Substitutions in a nanobody designed against mannose-6-phosphate isomerase

The target is a bacterial mannose-6-phosphate isomerase, with the sequence: MTHPINIDEKFSKFSEHWRPKIVAQLNGQDFKLAKIKGEYPFHAHQGEDEMFFCWKGEFILDFEAGESVPVKAGECIVVPKGIRHRPRADEECHIFLIEPQGVKNNGDAVVDAVYDAPMGEWV

The starting binder is a nanobody, numbered sequentially along its chain: EVQLLESGGGEVQPGGSLRLSCAASGFTLDTFFSSWYRQAPGKQREWVSVINSEGKTNYAESVKGRFTISRDNAKNTLYLQMSSLRAEDTAVYYCAKVTWEGNRLEAYWGQGTLVTVKP

Here is the predicted structure of the unmutated complex.
């Protein structure tokens, strides 16, 4: 028997930024929550697409040509594998990340430890 | 079907120049941006340069001032002019084209062209 997952309750259980937490797994995908604020490093995931879903607040997804795509609460975007991108948020934003199990959140980037989150962390 | 084909790779001496081309066929009208990446042996693919639909460009720091991205829309061709080449520029170079297809971003990749800068 599976209890429903309450997303706001799960967000209330952590305060770290840039540290995704798994809440569910389905069909080989991780459903992760993350709190984001500031700018993440540009990175790419060579083997997998990645969905960003904005739960609360808003964020901007930057691409390296200076293109930016704003993503507001209730909106989502899929970044194709291999394409460099950077999420950023002026104020704390709550997001889902949907991606295959075993994916590092920093992709191909060499990053400071604050952005180098452990894989497989549940909330 | 969108296809990308790189050409122009080869062997070159340090300090030399090469011009890479990436010919697109099956082109869509909603190109978001086009870019060059490279992958040296045993390393991860890294971004090199990008040009967007308005002609704005950007470059990785390691190639800035030495490489120039450009395009010819009449020929559906992306270019990378490389000068002052160094041994660390040795890699397979790939072009990528990112398009809006309705509400979805799609990425298309070429098969790559090898650039070798002799020691």

All structures and binding outcomes described here are computed predictions, not measurements.

The first step is Val98Asp, in the binder's CDR3, and this form is predicted to grip the target far less tightly than the starting design. Val98 rests against target Ile83, whereas the aspartate variant cannot be placed reliably on the target. A likely reason is the cost of stripping water from a charged group beside a hydrocarbon side chain. The starting sequence remains the working design.

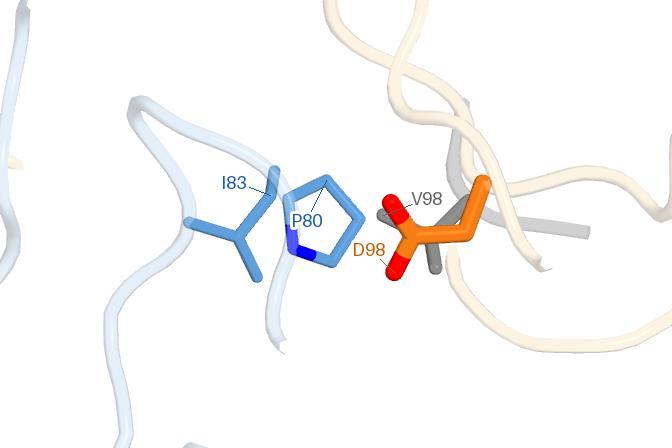
Val98Asp laid onto the earlier design's pose, with the old side chain in gray, the new one in orange, and target Pro80 and Ile83 in blue. Throughout, dashed lines are the polar contacts of just the one model drawn; the description keeps to bonds found in a majority of the models.

The sequence containing Phe32Tyr, in CDR1, is predicted to bind more tightly. Tyrosine keeps the aromatic ring and, like phenylalanine, lies against target Phe63, Glu67 and Val69. Elsewhere, binder Trp100 gains a contact with target Val69. The added hydroxyl shows no hydrogen bond to the target, so the benefit may come from a small adjustment in packing. Tyr32 enters the working design.

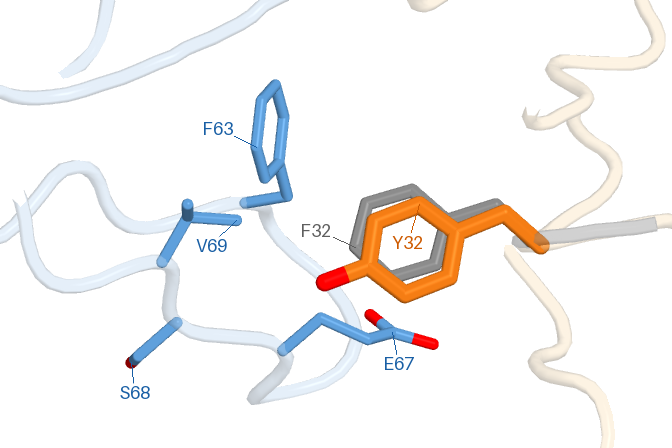
Phe32Tyr beside target Phe63, Glu67, Ser68 and Val69.

Asn58Thr, in CDR2, amounts to a large loss in predicted binding. Asn58 donates a hydrogen bond to the backbone of target Glu64, and with threonine no dependable bound arrangement emerges. Threonine is also polar, but it is shorter and branches close to the main chain, so it may be unable to reach the same partner. Asn58 stays.

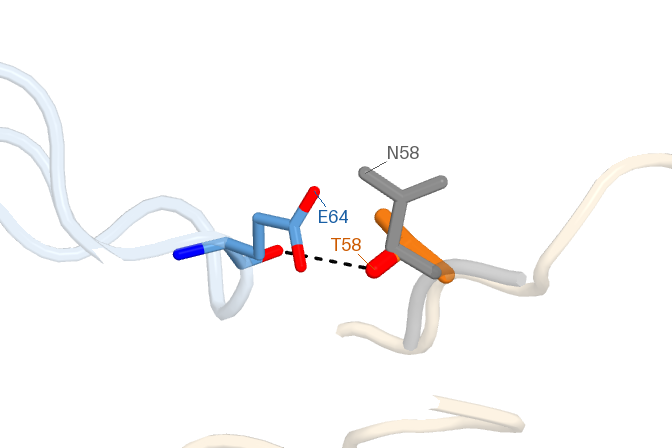
Asn58Thr beside target Glu64.

The Trp100Tyr variant, altered in CDR3, is computed to bind far worse than the working design. Trp100 leans on target Val69, while the variant has no well-defined position on the target. Aromatic character alone appears insufficient here, perhaps because the broad indole covers nonpolar surface that a single ring cannot. The substitution is dropped.

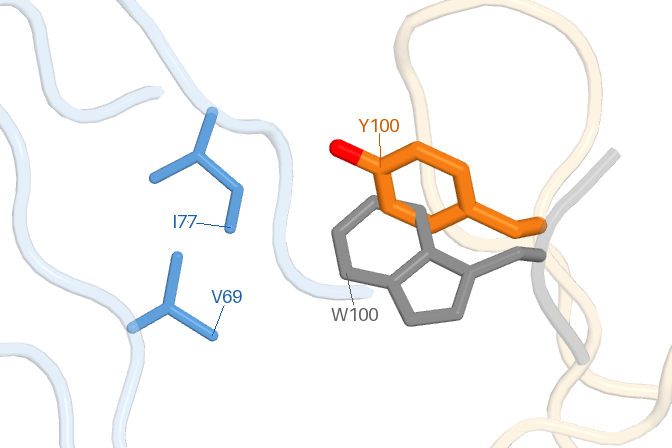
Trp100Tyr with target Val69 and Ile77.

Asn52Pro, in CDR2, seems to hurt modelled binding severely. Asn52 sits against target Ala65 and Glu67, hydrogen bonding to Glu67 and to the backbone of Ala65. The proline variant yields no trustworthy complex. Proline cannot donate a hydrogen bond and also restricts the loop's backbone, and either property could account for the result. The working design is unchanged.

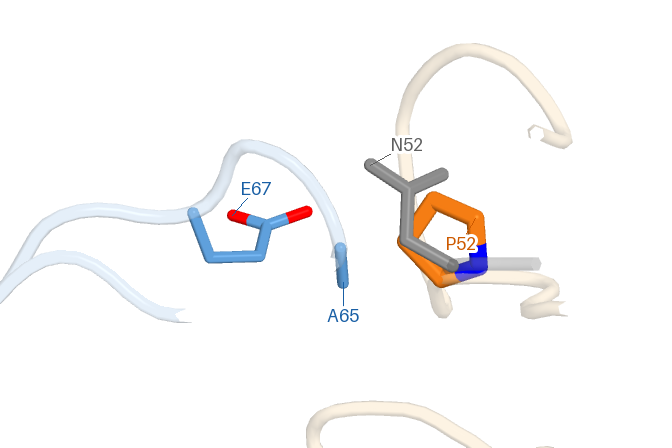
Asn52Pro with target Ala65 and Glu67.

The Asn58Arg form is expected to hold the target much less tightly. Where asparagine bonds to the backbone of target Glu64, arginine leaves the binder's placement uncertain. Arginine has hydrogen-bond donors and a charge opposite to that of the glutamate, but it is also long and flexible. Together with the threonine result, this suggests that the reach and geometry of the small amide matter most, and Asn58 is retained.

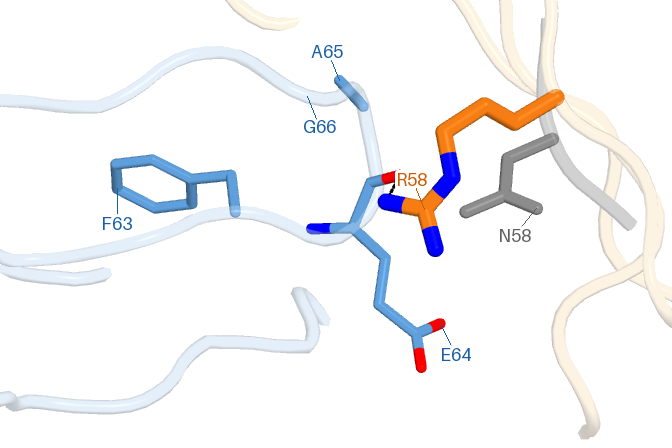
Asn58Arg near target Phe63, Glu64, Ala65 and Gly66.

The sequence carrying Asn52Arg is predicted to bind far more loosely. A salt bridge to target Glu67 is chemically conceivable, yet no reliable complex replaces the one in which Asn52 bonds to Ala65 and Glu67. The binder probably approaches this turn of the target too closely to accommodate so long a side chain. Arginine is not adopted.

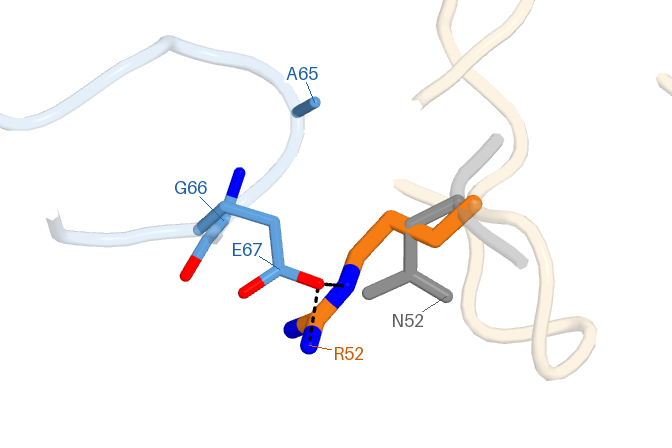
Asn52Arg near target Ala65, Gly66 and Glu67.

Trp100His is a large loss for computed binding. Tryptophan contacts target Val69, but the histidine variant is placed too uncertainly for its contacts to be read. Histidine and tyrosine are both smaller than tryptophan, which supports the inference that the full indole is needed, whether to cover the target or to shape CDR3. Trp100 remains.

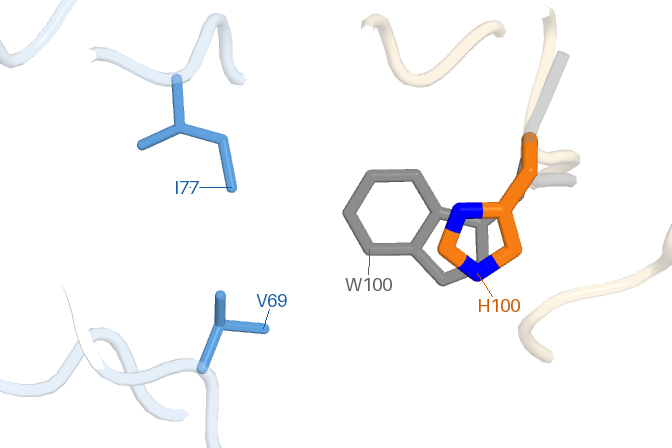
Trp100His with target Val69 and Ile77.

The Asn103Asp variant, changed in CDR3, is predicted to bind the target better. Neither residue makes a persistent contact with the target, so the contacts do not explain the gain. The added negative charge might influence the loop's conformation or act over a longer range, but this is conjecture. Asp103 joins Tyr32 in the working design.

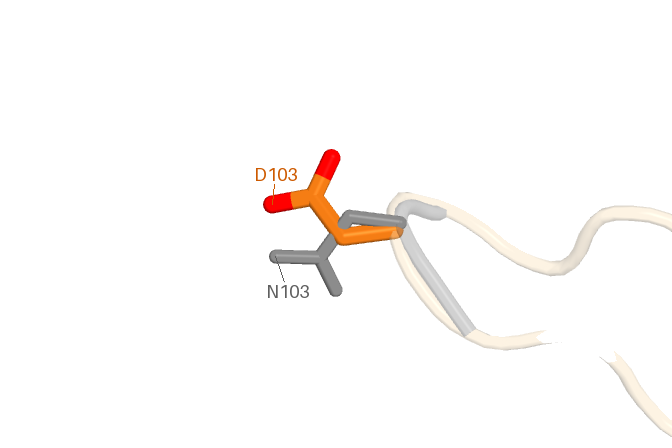
Asn103Asp, with no target residue close enough to be drawn.

Tyr32His appears to weaken predicted binding. Tyrosine spans target Phe63, Glu67 and Val69, whereas histidine touches only Glu67, and binder Asn52 also loses its hydrogen bond to Glu67. The smaller, more polar ring seems a poorer match for the nonpolar side chains on this face, with consequences that extend into CDR2. Tyr32 is kept.

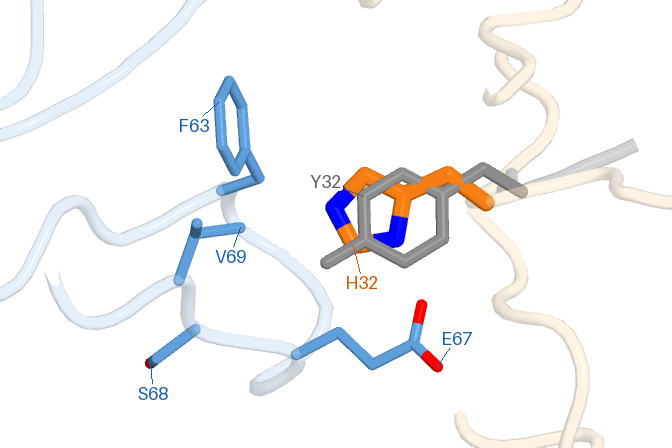
Tyr32His beside target Phe63, Glu67, Ser68 and Val69.

The Val98Leu form is modelled as gripping the target far less tightly. Leucine preserves valine's contact with target Ile83 and reaches Phe63 and Pro80 as well, but binder Phe33 loses its own contact with Ile83. The larger side chain may crowd a neighbour out of a well-fitted cluster, so that touching more of the target brings no benefit. Given the aspartate result, this position seems sensitive to both size and polarity, and valine stays.

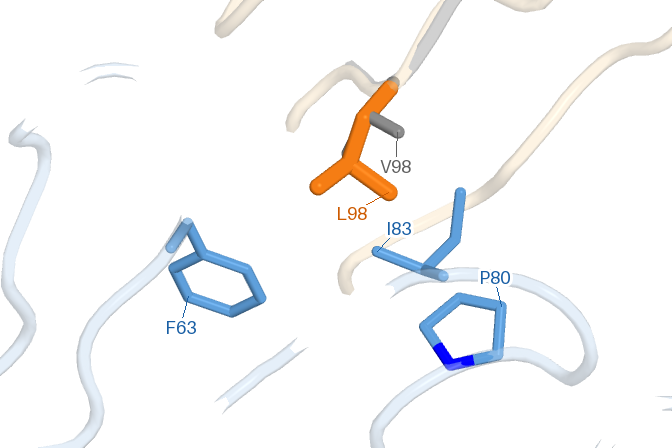
Val98Leu among target Phe63, Pro80 and Ile83.

With Leu105Asn, in CDR3, the sequence is expected to bind much more loosely. In the working design Leu105 nestles against target Phe63, Ile77 and Pro80, while the asparagine variant has no convincing bound position. The two side chains are similar in size, which points to polarity as the cause: an amide would give up water here and find little to bond with. Leucine is retained.

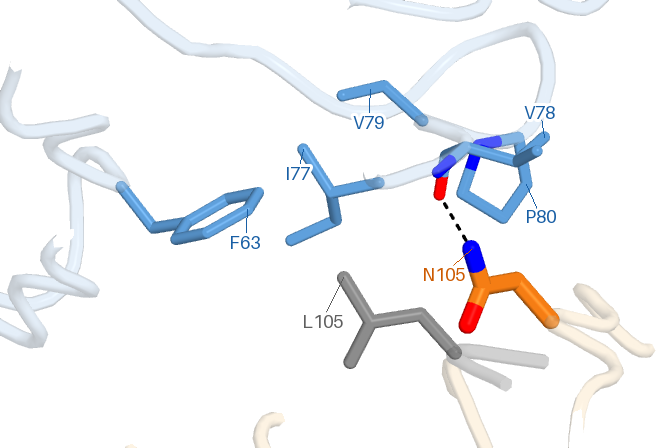
Leu105Asn with target Phe63, Ile77, Val78, Val79 and Pro80.

Asn52Asp represents a loss for predicted binding. The packing and hydrogen bonds with target Ala65 and Glu67 give way to a contact with Gly66. In addition, binder Lys56 leaves target Ala65, binder Asn58 loses its bond to the Glu64 backbone, and the backbone of binder Arg45 no longer bonds to target Gln46. Aspartate has nearly the shape of asparagine, but it lacks the side-chain donor and probably repels Glu67. Asn52 is again kept.

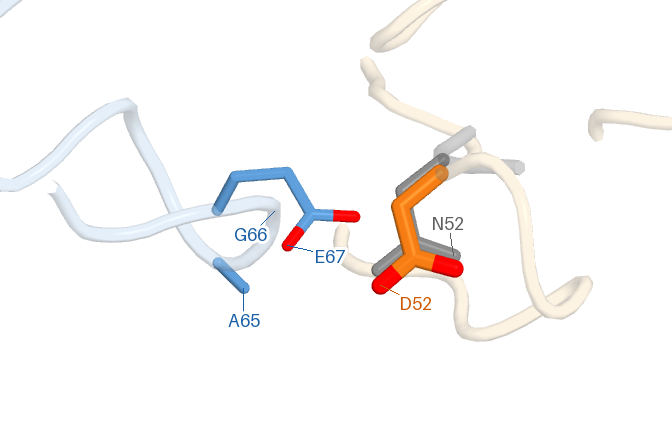
Asn52Asp near target Ala65, Gly66 and Glu67.

The Val50Ala variant, in CDR2, is computed to bind better. Valine touches target Glu64 and Ala65, and alanine only Glu64, so added contact at this position cannot be the explanation. Removing bulk may instead let the target's turn settle more comfortably against the surrounding CDR2 residues. Ala50 is carried into the working design.

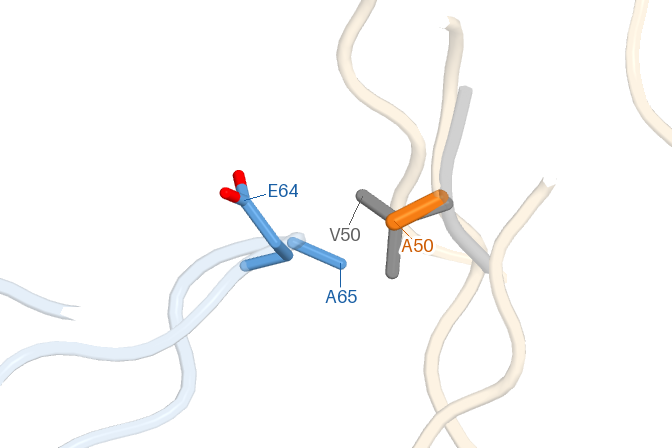
Val50Ala beside target Glu64 and Ala65.

Tyr32Arg seems to hurt binding in the prediction. In the current working design Tyr32 lies on target Glu67 and Val69, whereas arginine only grazes Glu67. Binder Phe33 also loses contact with target Ile83, and binder Asn52 its hydrogen bond to Glu67. As with histidine, the result suggests that a six-membered aromatic ring suits this surface better than a more polar group, even one of complementary charge. Tyrosine stays.

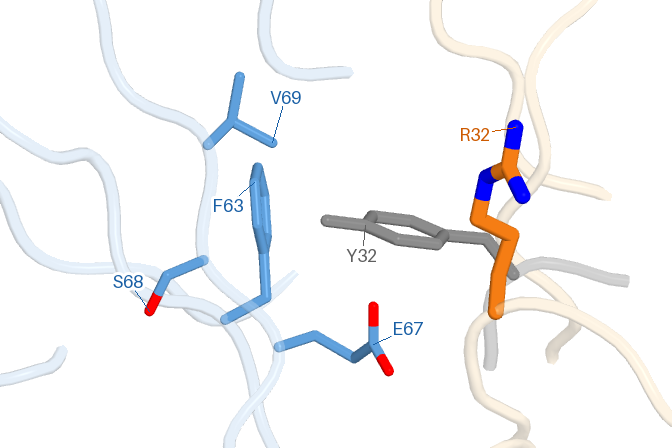
Tyr32Arg beside target Phe63, Glu67, Ser68 and Val69.

The best design overall combines Phe32Tyr, Val50Ala and Asn103Asp. It is predicted to bind far better than the starting nanobody, and its interface is modelled with confidence.

Its sequence is: EVQLLESGGGEVQPGGSLRLSCAASGFTLDTYFSSWYRQAPGKQREWVSAINSEGKTNYAESVKGRFTISRDNAKNTLYLQMSSLRAEDTAVYYCAKVTWEGDRLEAYWGQGTLVTVKP

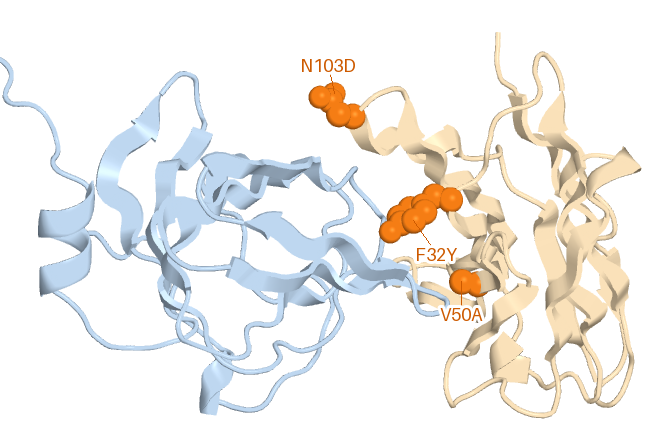
The final complex, with the target in pale blue, the binder in pale orange, and the side chains from Phe32Tyr, Val50Ala and Asn103Asp as orange spheres.

The predictions favor a binder that covers the target's nonpolar surface with closely fitted hydrophobic side chains. Around target Phe63, Pro80 and Ile83, this means a compact valine at binder position 98 and leucine at 105, accompanied by Phe33, Ala107 and Trp109, whose contributions are untested. At target Val69 the preference is for large aromatic residues, with tryptophan at binder position 100 and tyrosine ahead of phenylalanine at 32.

Along target Glu64 to Glu67, the predictions favor small, neutral side chains. In the final design, binder Asn52 hydrogen bonds to Glu67 and binder Asn58 to Glu64, and each also bonds to the backbone of target Ala65, while alanine is preferred to valine at binder position 50. Framework Tyr37 adds hydrogen bonds to the backbone of target Gly82 and Arg84, and framework Trp47 rests on target Glu64 and Arg84, although neither is varied here. Aspartate is favored at binder position 103 without any lasting target contact.

The changes to avoid, on these predictions, are polar or charged groups at binder positions 98 and 105, extra bulk at 98, smaller rings at 32 and 100, and replacement of the asparagines at 52 and 58. The target's glutamates are not in themselves a reason to add positive charge, since arginine lowers predicted binding at positions 32, 52 and 58 alike.